The surface we are looking at belongs to the mannitol-specific phosphotransferase enzyme IIA component from Bacillota. It is a patch where helices meet loops, mixing greasy side chains and exposed backbone with a few charges, and a nanobody lies across it. Every effect on binding described here is calculated, as is every structure, and none is measured.

Here is the target sequence: MEVLTADNVMLGLPSEERFEAIKRVGKKLVENGYVEEQYIEGMIKREEDISTYIGNGVAIPHAVSEYVKYIKGSGIVIAQYPQGVDFGAGKAYLVIGIAGKGDEHMNILSKIAIVCSEIDNVKKLVSAKDPEEVINTIEREVL

And here is the starting nanobody: QVQLQESGGGLVQAGGSLRLSCAASGNIRVMAAMGWYRQAPGKEREFVAAIFGSGGTVYADSVKGRFTISRDNAKNTVYLQMNSLKPEDTAVYYCASLFDAYWGQGTQVTVSS

Here is the predicted structure of the unmutated complex.
């Protein structure tokens, strides 16, 4: 099961409430076979505890640990919101849903955070017009 | 389990400096992504700064150039050096692990004019 494919990328989404954005990336994780539906509840609980907004216009919704049992395989879904989503802690232009099985959890989160800590990478991702631009930006930086 | 303990808050005059510390105990994997958030009275908690295992740092626009996040891996401690403080920086400052949703009890920073 590939962690990131073109089918995992949603571009040009209209702004919405942050929990609707979390559900959207969660449902894409379900549709593409990475998680069972129950994982979405875990993602919501995680955001309610400490926001998954990590600065530079990026949020990384993922579930609290007791919902890890609903992960079928490791993957990420990327939702691009050109006008942003208010996460309270900051405004996210990229909402990246993450499912990490076992030790892959920290590795995937770390790789995404490294890419997004560089604002020029975030700008490329927010301006991307096709999913391959998104994939290339993330994979190129995760050498 | 992980515990995060903030220290270094207090009362300071505008234009002054403070250094916050956050000591992490337990699982050292939390050091992969650590950050600071703050909450002023009547406001939502907002992002301030983060530091990642790669050494990369991210800052909120409101603190860029004035605040510096750093860490000492030998002590499992993250620091927030706050310079040129303004009354609008007044808040409770929380240390957090960004990947695992642990955070401390907070430390009060009050900047008087």
């Amino acid at each position: 099961m590939e962690v990131l494919t073109a089918d995992n990328v949603m571009l040009g989404l209209p702004s919405e409430e942050r929990f609707e954005a979390i559900k959207r990336v969660g449902k894409k994780l379900v549709e593409n076979g990475y998680v069972e539906e129950q994982y979405i509840e875990g993602m919501i609980k995680r955001e309610e505890d400490i926001s998954t907004y990590i600065g530079n216009g990026v949020a990384i919704p993922h579930a609290v640990s007791e919902y890890v049992k609903y992960i079928k395989g490791s993957g990420i879904v990327i939702a691009q919101y050109p006008q942003g989503v208010d996460f309270g802690a900051g405004k996210a232009y990229l909402v990246i849903g993450i499912a990490g099985k076992g030790d892959e959890h920290m590795n995937i989160l770390s790789k995404i955070a490294i890419v997004c800590s560089e604002i020029d990478n975030v700008k490329k991702l927010v301006s991307a017009k096709d999913p391959e631009e998104v994939i290339n930006t993330i994979e190129r930086e995760v050498l | 389990q992980v515990q995060l303990q903030e220290s270094g808050g207090g009362l300071v005059q505008a234009g002054g400096s403070l250094r916050l510390s956050c000591a992490a105990s337990g699982n050292i994997r939390v050091m992969a992504a650590m950050g600071w958030y703050r909450q002023a009275p009547g406001k939502e908690r907002e992002f301030v700064a983060a530091i990642f295992g790669s050494g990369g740092t991210v800052y909120a626009d409101s603190v860029k150039g004035r605040f510096t996040i750093s860490r000492d891996n030998a002590k499992n401690t993250v620091y927030l050096q706050m310079n040129s403080l303004k009354p609008e920086d007044t808040a409770v400052y929380y240390c957090a692990s960004l990947f695992d949703a642990y955070w401390g009890q907070g430390t009060q920073v009050t900047v008087s004019s």

Residues are numbered sequentially along each chain, without an antibody numbering scheme.

At the outset, the binder's CDR3 sets Phe99 among the target's Ile60, Met106, Leu109, Ser110 and Ala113. In CDR2, Phe52, Ser54 and Val58 reach a helix and a loop. Framework residues Tyr37 and Phe47 meet the target's Tyr53 and Ala89, while the binder's Arg29 and Glu44 form salt bridges with Asp103 and Arg18. Each variant is made from, and compared with, the best design so far, which I call the template.

We begin with Phe52Tyr and Tyr59His, both in CDR2, and the variant is a better predicted binder. Tyr52 keeps the phenylalanine's packing on the target's Ala113 and Ser117 and adds a hydrogen bond to the backbone of target Ile54. Position 59 has no lasting contact either way. The added hydroxyl is a plausible cause, though the edits are not tested apart. Both go into the template.

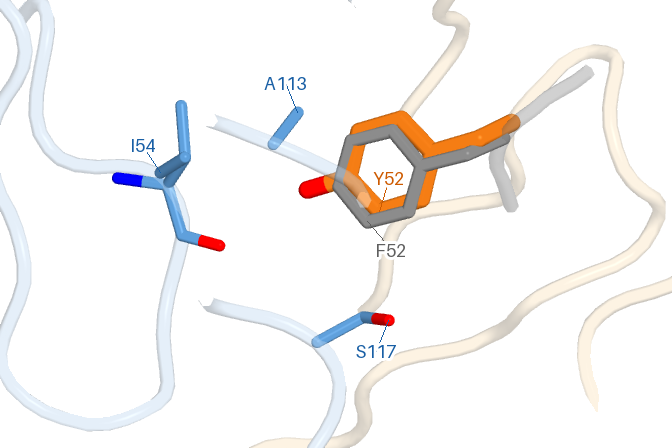
Phe52Tyr beside target Ile54, Ala113 and Ser117, with the old side chain gray, the new one orange and the target's residues blue. These views use one predicted model apiece and draw its polar contacts as dashes; some don't hold up in repeat predictions, and the text doesn't count them.

Next is Arg29Thr in CDR1, and predicted binding is essentially unchanged. In this template the arginine only brushes the target's Asp103 and Met106, and threonine still brushes Met106. The starting salt bridge has already faded, so there seems little to lose. The template stays.

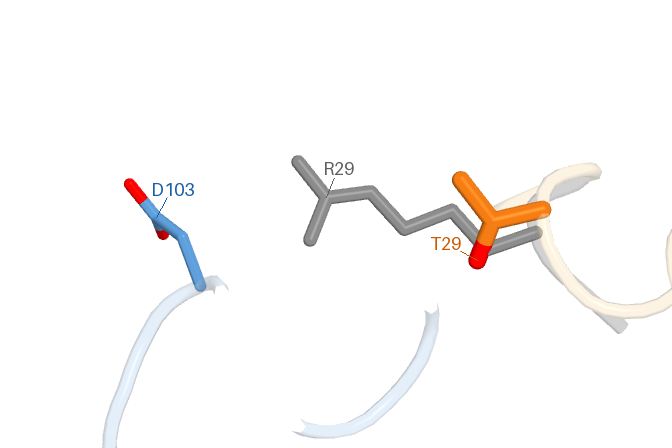
Arg29Thr with target Asp103.

Ser97Glu, Leu98Glu and Phe99Tyr together in CDR3 come out far behind in the prediction. In the template, Ser97 grazes the target's Arg46, Leu98 hydrogen-bonds to that arginine through its backbone and packs on target Ile54, and Phe99 fills its largely hydrophobic site. The variant cannot be placed reliably on the target. Two charges and a hydroxyl may be costly to bury here, but we cannot apportion the blame.

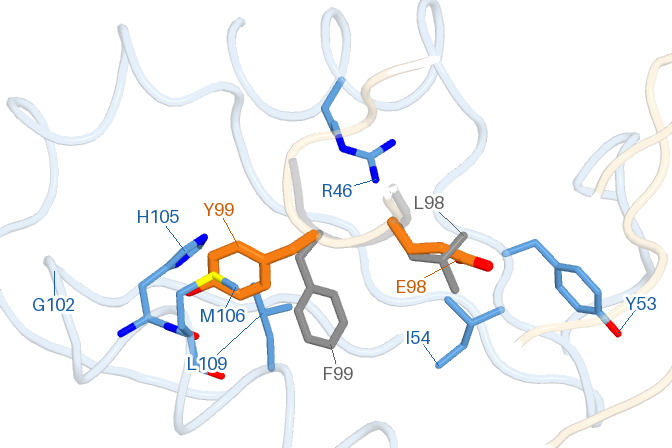
Phe99Tyr and Leu98Glu, laid onto the earlier design's pose, near target Arg46, Ile54, Met106 and Leu109.

With Asp100Asn and Tyr102Trp, also in CDR3, predicted binding is weaker. Asp100 just reaches the target's Met106, and asparagine just reaches both Met106 and His105. Tyr102 lightly touches target Ile50, whereas tryptophan finds no steady partner. The larger ring gains nothing visible, but such faint contacts do not really explain the loss.

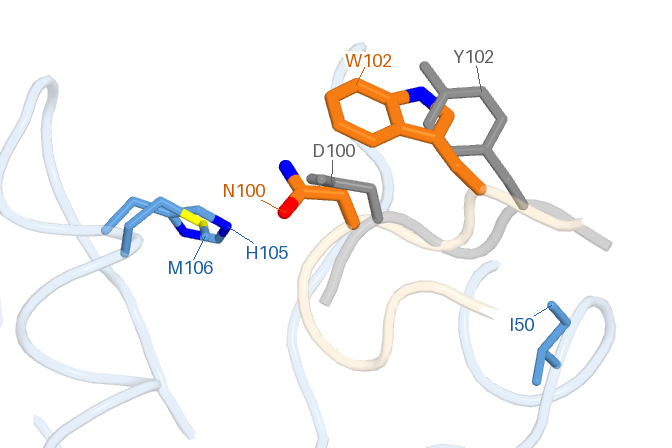
Asp100Asn and Tyr102Trp with target Ile50, His105 and Met106.

The single CDR2 edit Gly53Ser is computed to be favorable. Neither glycine nor serine holds a contact with the target, so the contacts offer no explanation. Serine allows fewer backbone conformations than glycine and might steady the loop between the binder's Tyr52 and Ser54. It joins the template.

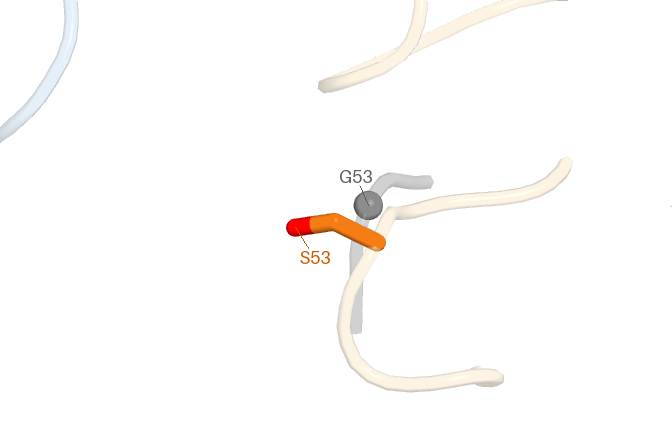
Gly53Ser, with no target residue close enough to be drawn.

Pairing Ser54Thr in CDR2 with Tyr102Glu in CDR3 gives a much poorer predicted binder. The binder's Ser54 packs on the target's Ile114. Threonine instead packs on target Ile54 and Ser117 and hydrogen-bonds to the Ile54 backbone. Across the interface, Glu102 loses the light touch on target Ile50, and the binder's Ala101 comes off Arg46. This suggests a shifted fit that the new hydrogen bond does not pay for.

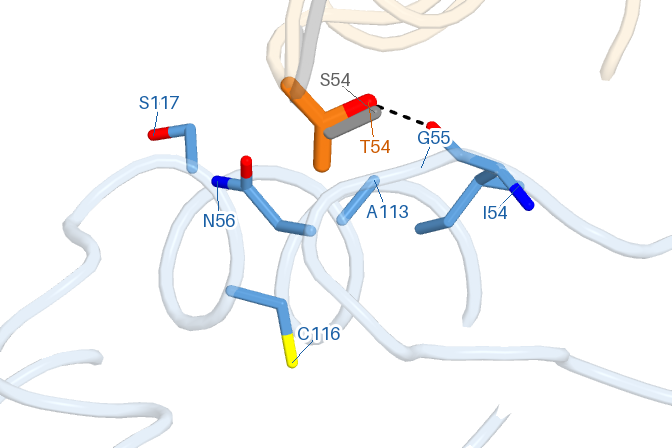
Ser54Thr, with the old binder laid onto the new pose, near target Ile54, Ala113, Cys116 and Ser117.

Now take Ser54Lys and Gly56Gln in CDR2 with Leu98Asn in CDR3: predicted binding is far weaker. Beforehand, Ser54 rests on the target's Ile114, Gly56 skims Ser117, and the Leu98 backbone bonds to Arg46. Afterwards there is no dependable pose to inspect. A long, charged lysine may sit badly beside an isoleucine, and asparagine gives up leucine's hydrophobic character, but no edit is isolated.

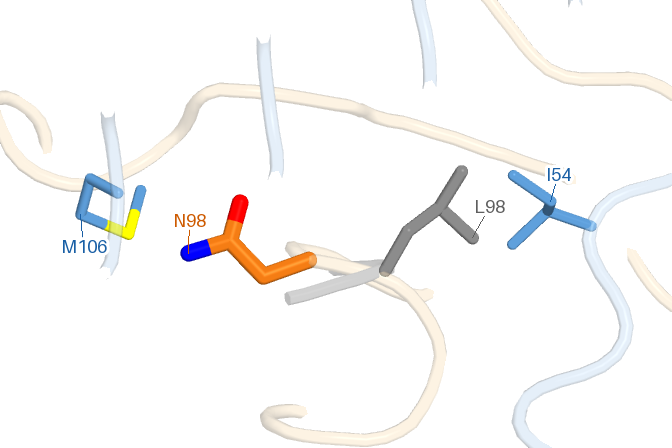
Leu98Asn, laid onto the earlier design's pose, with target Ile54 and Met106.

The CDR2 pair Tyr52Gly and Gly56Val is computed to be strongly unfavorable. Glycine removes the ring that lies on the target's Ala113 and Ser117, and valine puts a branched side chain where Gly56 skims Ser117. The prediction settles on no convincing placement. Lost ring packing is a reasonable suspect, although the valine may contribute.

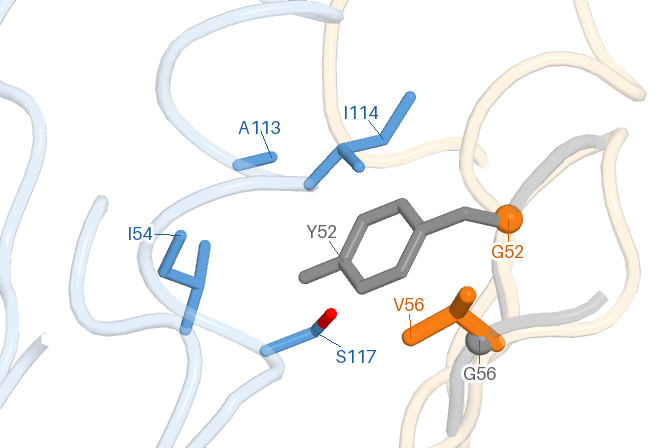
Tyr52Gly and Gly56Val, laid onto the earlier design's pose, near target Ile54, Ala113, Ile114 and Ser117.

Ser54Thr on its own comes out far behind in the prediction. Again the serine's contact with target Ile114 gives way to a hydrogen bond with the backbone of target Ile54, now with packing on Ile54, Cys116 and Ser117, and the nanobody sits differently. In this template, then, one added methyl group is enough to change the modelled pose. It could account for the earlier result with Tyr102Glu.

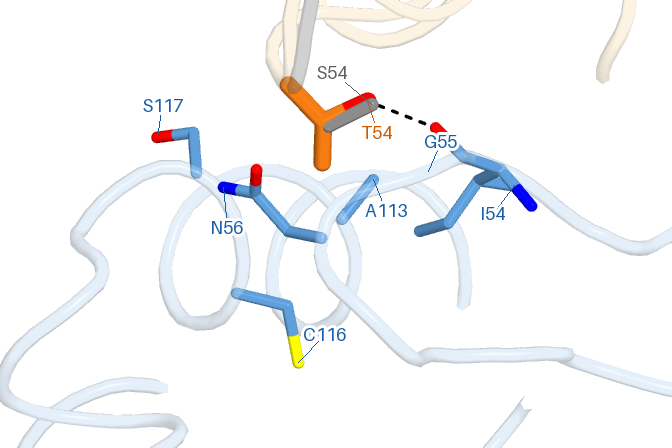
Ser54Thr, with the old binder laid onto the new pose, beside target Ile54, Cys116 and Ser117.

Arg29Thr returns, now with Ser53 in the template, and comes out about level in the prediction. Arginine only grazes the target's Met106, and threonine makes no persistent contact. This CDR1 position appears to contribute little, and the template keeps its arginine.

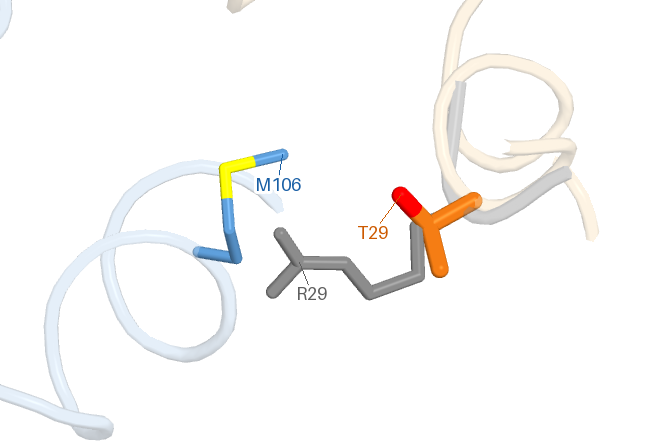
Arg29Thr with target Met106.

Tyr102Glu alone makes a poorer predicted binder. Both side chains touch the target's Ile50 only lightly, so the contacts do not show why. Since the variant carrying tryptophan here also falls behind, tyrosine may suit this spot or support CDR3 in a way that other residues do not.

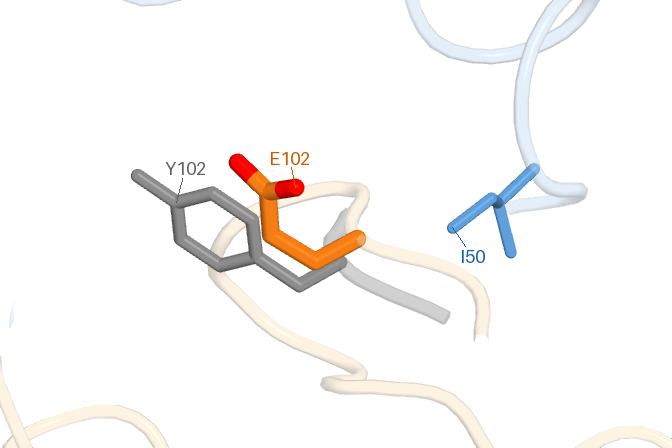
Tyr102Glu with target Ile50.

For Tyr52Leu and Gly56Ser in CDR2 plus Asp100Ser in CDR3, predicted binding is much weaker. The template's Tyr52 packs on the target's Ala113 and Ser117, while Gly56 has only a glancing contact with Ser117, and Asp100 with His105 and Met106. The variant has no trustworthy pose. Leucine is hydrophobic but lacks a flat ring, which may matter against this helix, though the two serines cloud the comparison.

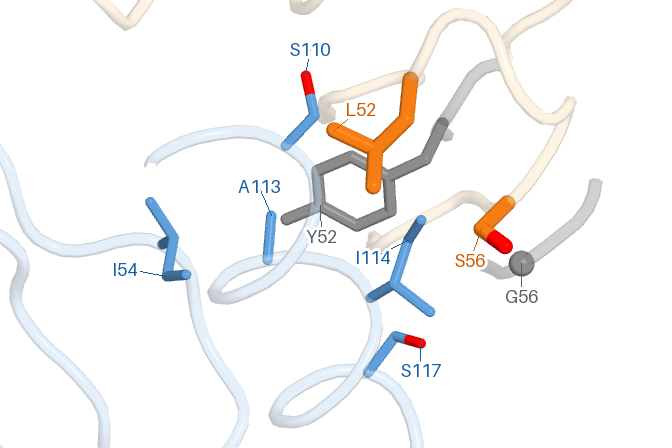
Tyr52Leu and Gly56Ser near target Ile54, Ala113, Ile114 and Ser117.

Combining Tyr52Arg in CDR2 with Leu98Asp and Tyr102Asn in CDR3 is computed to be highly unfavorable. The edits replace the ring on target Ala113 and Ser117, the leucine whose backbone bonds to Arg46, and the tyrosine next to Ile50. Once more the binding mode is unresolved. An aspartate near an arginine sounds attractive, but the existing bond uses the backbone, and nothing shows that a salt bridge forms.

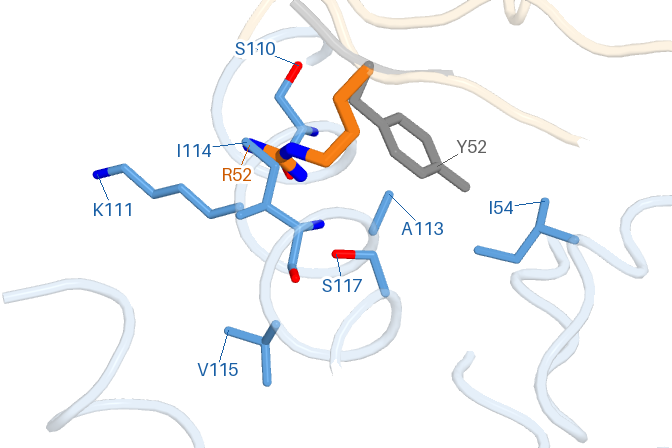
Tyr52Arg, laid onto the earlier design's pose, near target Ile54, Lys111, Ala113 and Ser117.

Phe99Tyr by itself, in CDR3, gives a far poorer predicted binder. Tyrosine keeps the backbone hydrogen bond to the target's His62 and the packing on Met106, Leu109 and Ser110. It gains a hydrogen bond to the Leu109 backbone but loses Ile60 and Ala113. The site seems too snug for a hydroxyl, which appears to displace the ring from part of its hydrophobic lining. This edit could by itself account for the earlier result with three CDR3 edits.

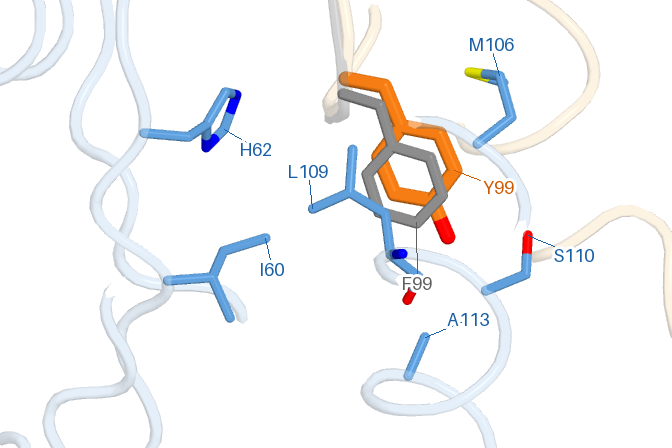
Phe99Tyr among target Ile60, His62, Met106, Leu109, Ser110 and Ala113.

Then come Arg29Thr in CDR1 with Ser54Thr and Gly56His in CDR2, and this variant comes out ahead in the prediction. Thr29 brushes the target's Met106, as arginine does. Thr54 this time stays on Ile114, and His56 packs there too, where glycine only skims Ser117. Elsewhere, the binder's Glu44 gains packing on Gly88, and Tyr52 loses Ser117. Since Arg29Thr alone is neutral and Ser54Thr alone is very unfavorable, I infer that histidine helps hold the loop on Ile114, although it is never tested alone. All three edits enter the template.

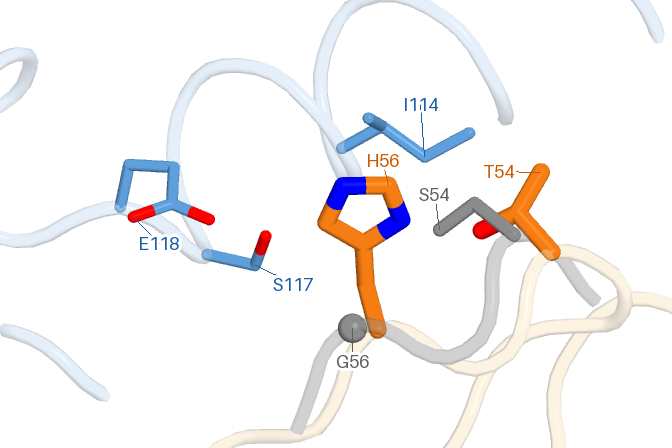
Gly56His and Ser54Thr with target Ile114, Ser117 and Glu118.

That variant is the best of the run, a far better predicted binder than the start, with a confidently modelled interface. It carries Arg29Thr, Phe52Tyr, Gly53Ser, Ser54Thr, Gly56His and Tyr59His.

Its sequence is: QVQLQESGGGLVQAGGSLRLSCAASGNITVMAAMGWYRQAPGKEREFVAAIYSTGHTVHADSVKGRFTISRDNAKNTVYLQMNSLKPEDTAVYYCASLFDAYWGQGTQVTVSS

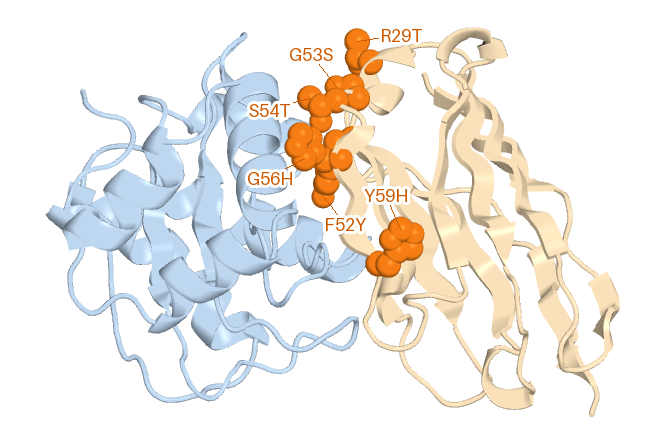
The whole final complex, with the target pale blue, the binder pale orange and the side chains that differ from the start as orange spheres.

So what does this target want? The predictions favor phenylalanine at binder position 99, against the target's Ile60, Met106, Leu109, Ser110 and Ala113. Beside it they favor Leu98, packing on target Ile54 with its backbone bonded to Arg46, and tyrosine at 102. In CDR2 they favor an aromatic ring at 52 on target Ala113, serine at 53, and Thr54 together with His56 on target Ile114. Position 29 accepts arginine or threonine.

The remaining contacts come from binder residues that are never edited, so their preferences are untested. Tyr37 and Phe47 meet the target's loops around Tyr53 and Ala89, Glu44 pairs with Arg18, Val58 lies on Gly55, Asn56 and Ser117, and Ala101 and Trp103 cover Ile50.

The predictions argue against a hydroxyl on the ring at 99, glutamate at 102, and threonine at 54 while 56 remains glycine. Less certainly, because those edits come in groups, they argue against losing the ring at 52 or putting a polar side chain at 98. Above all, they favor keeping the hydrophobic packing intact over trading it for a new hydrogen bond.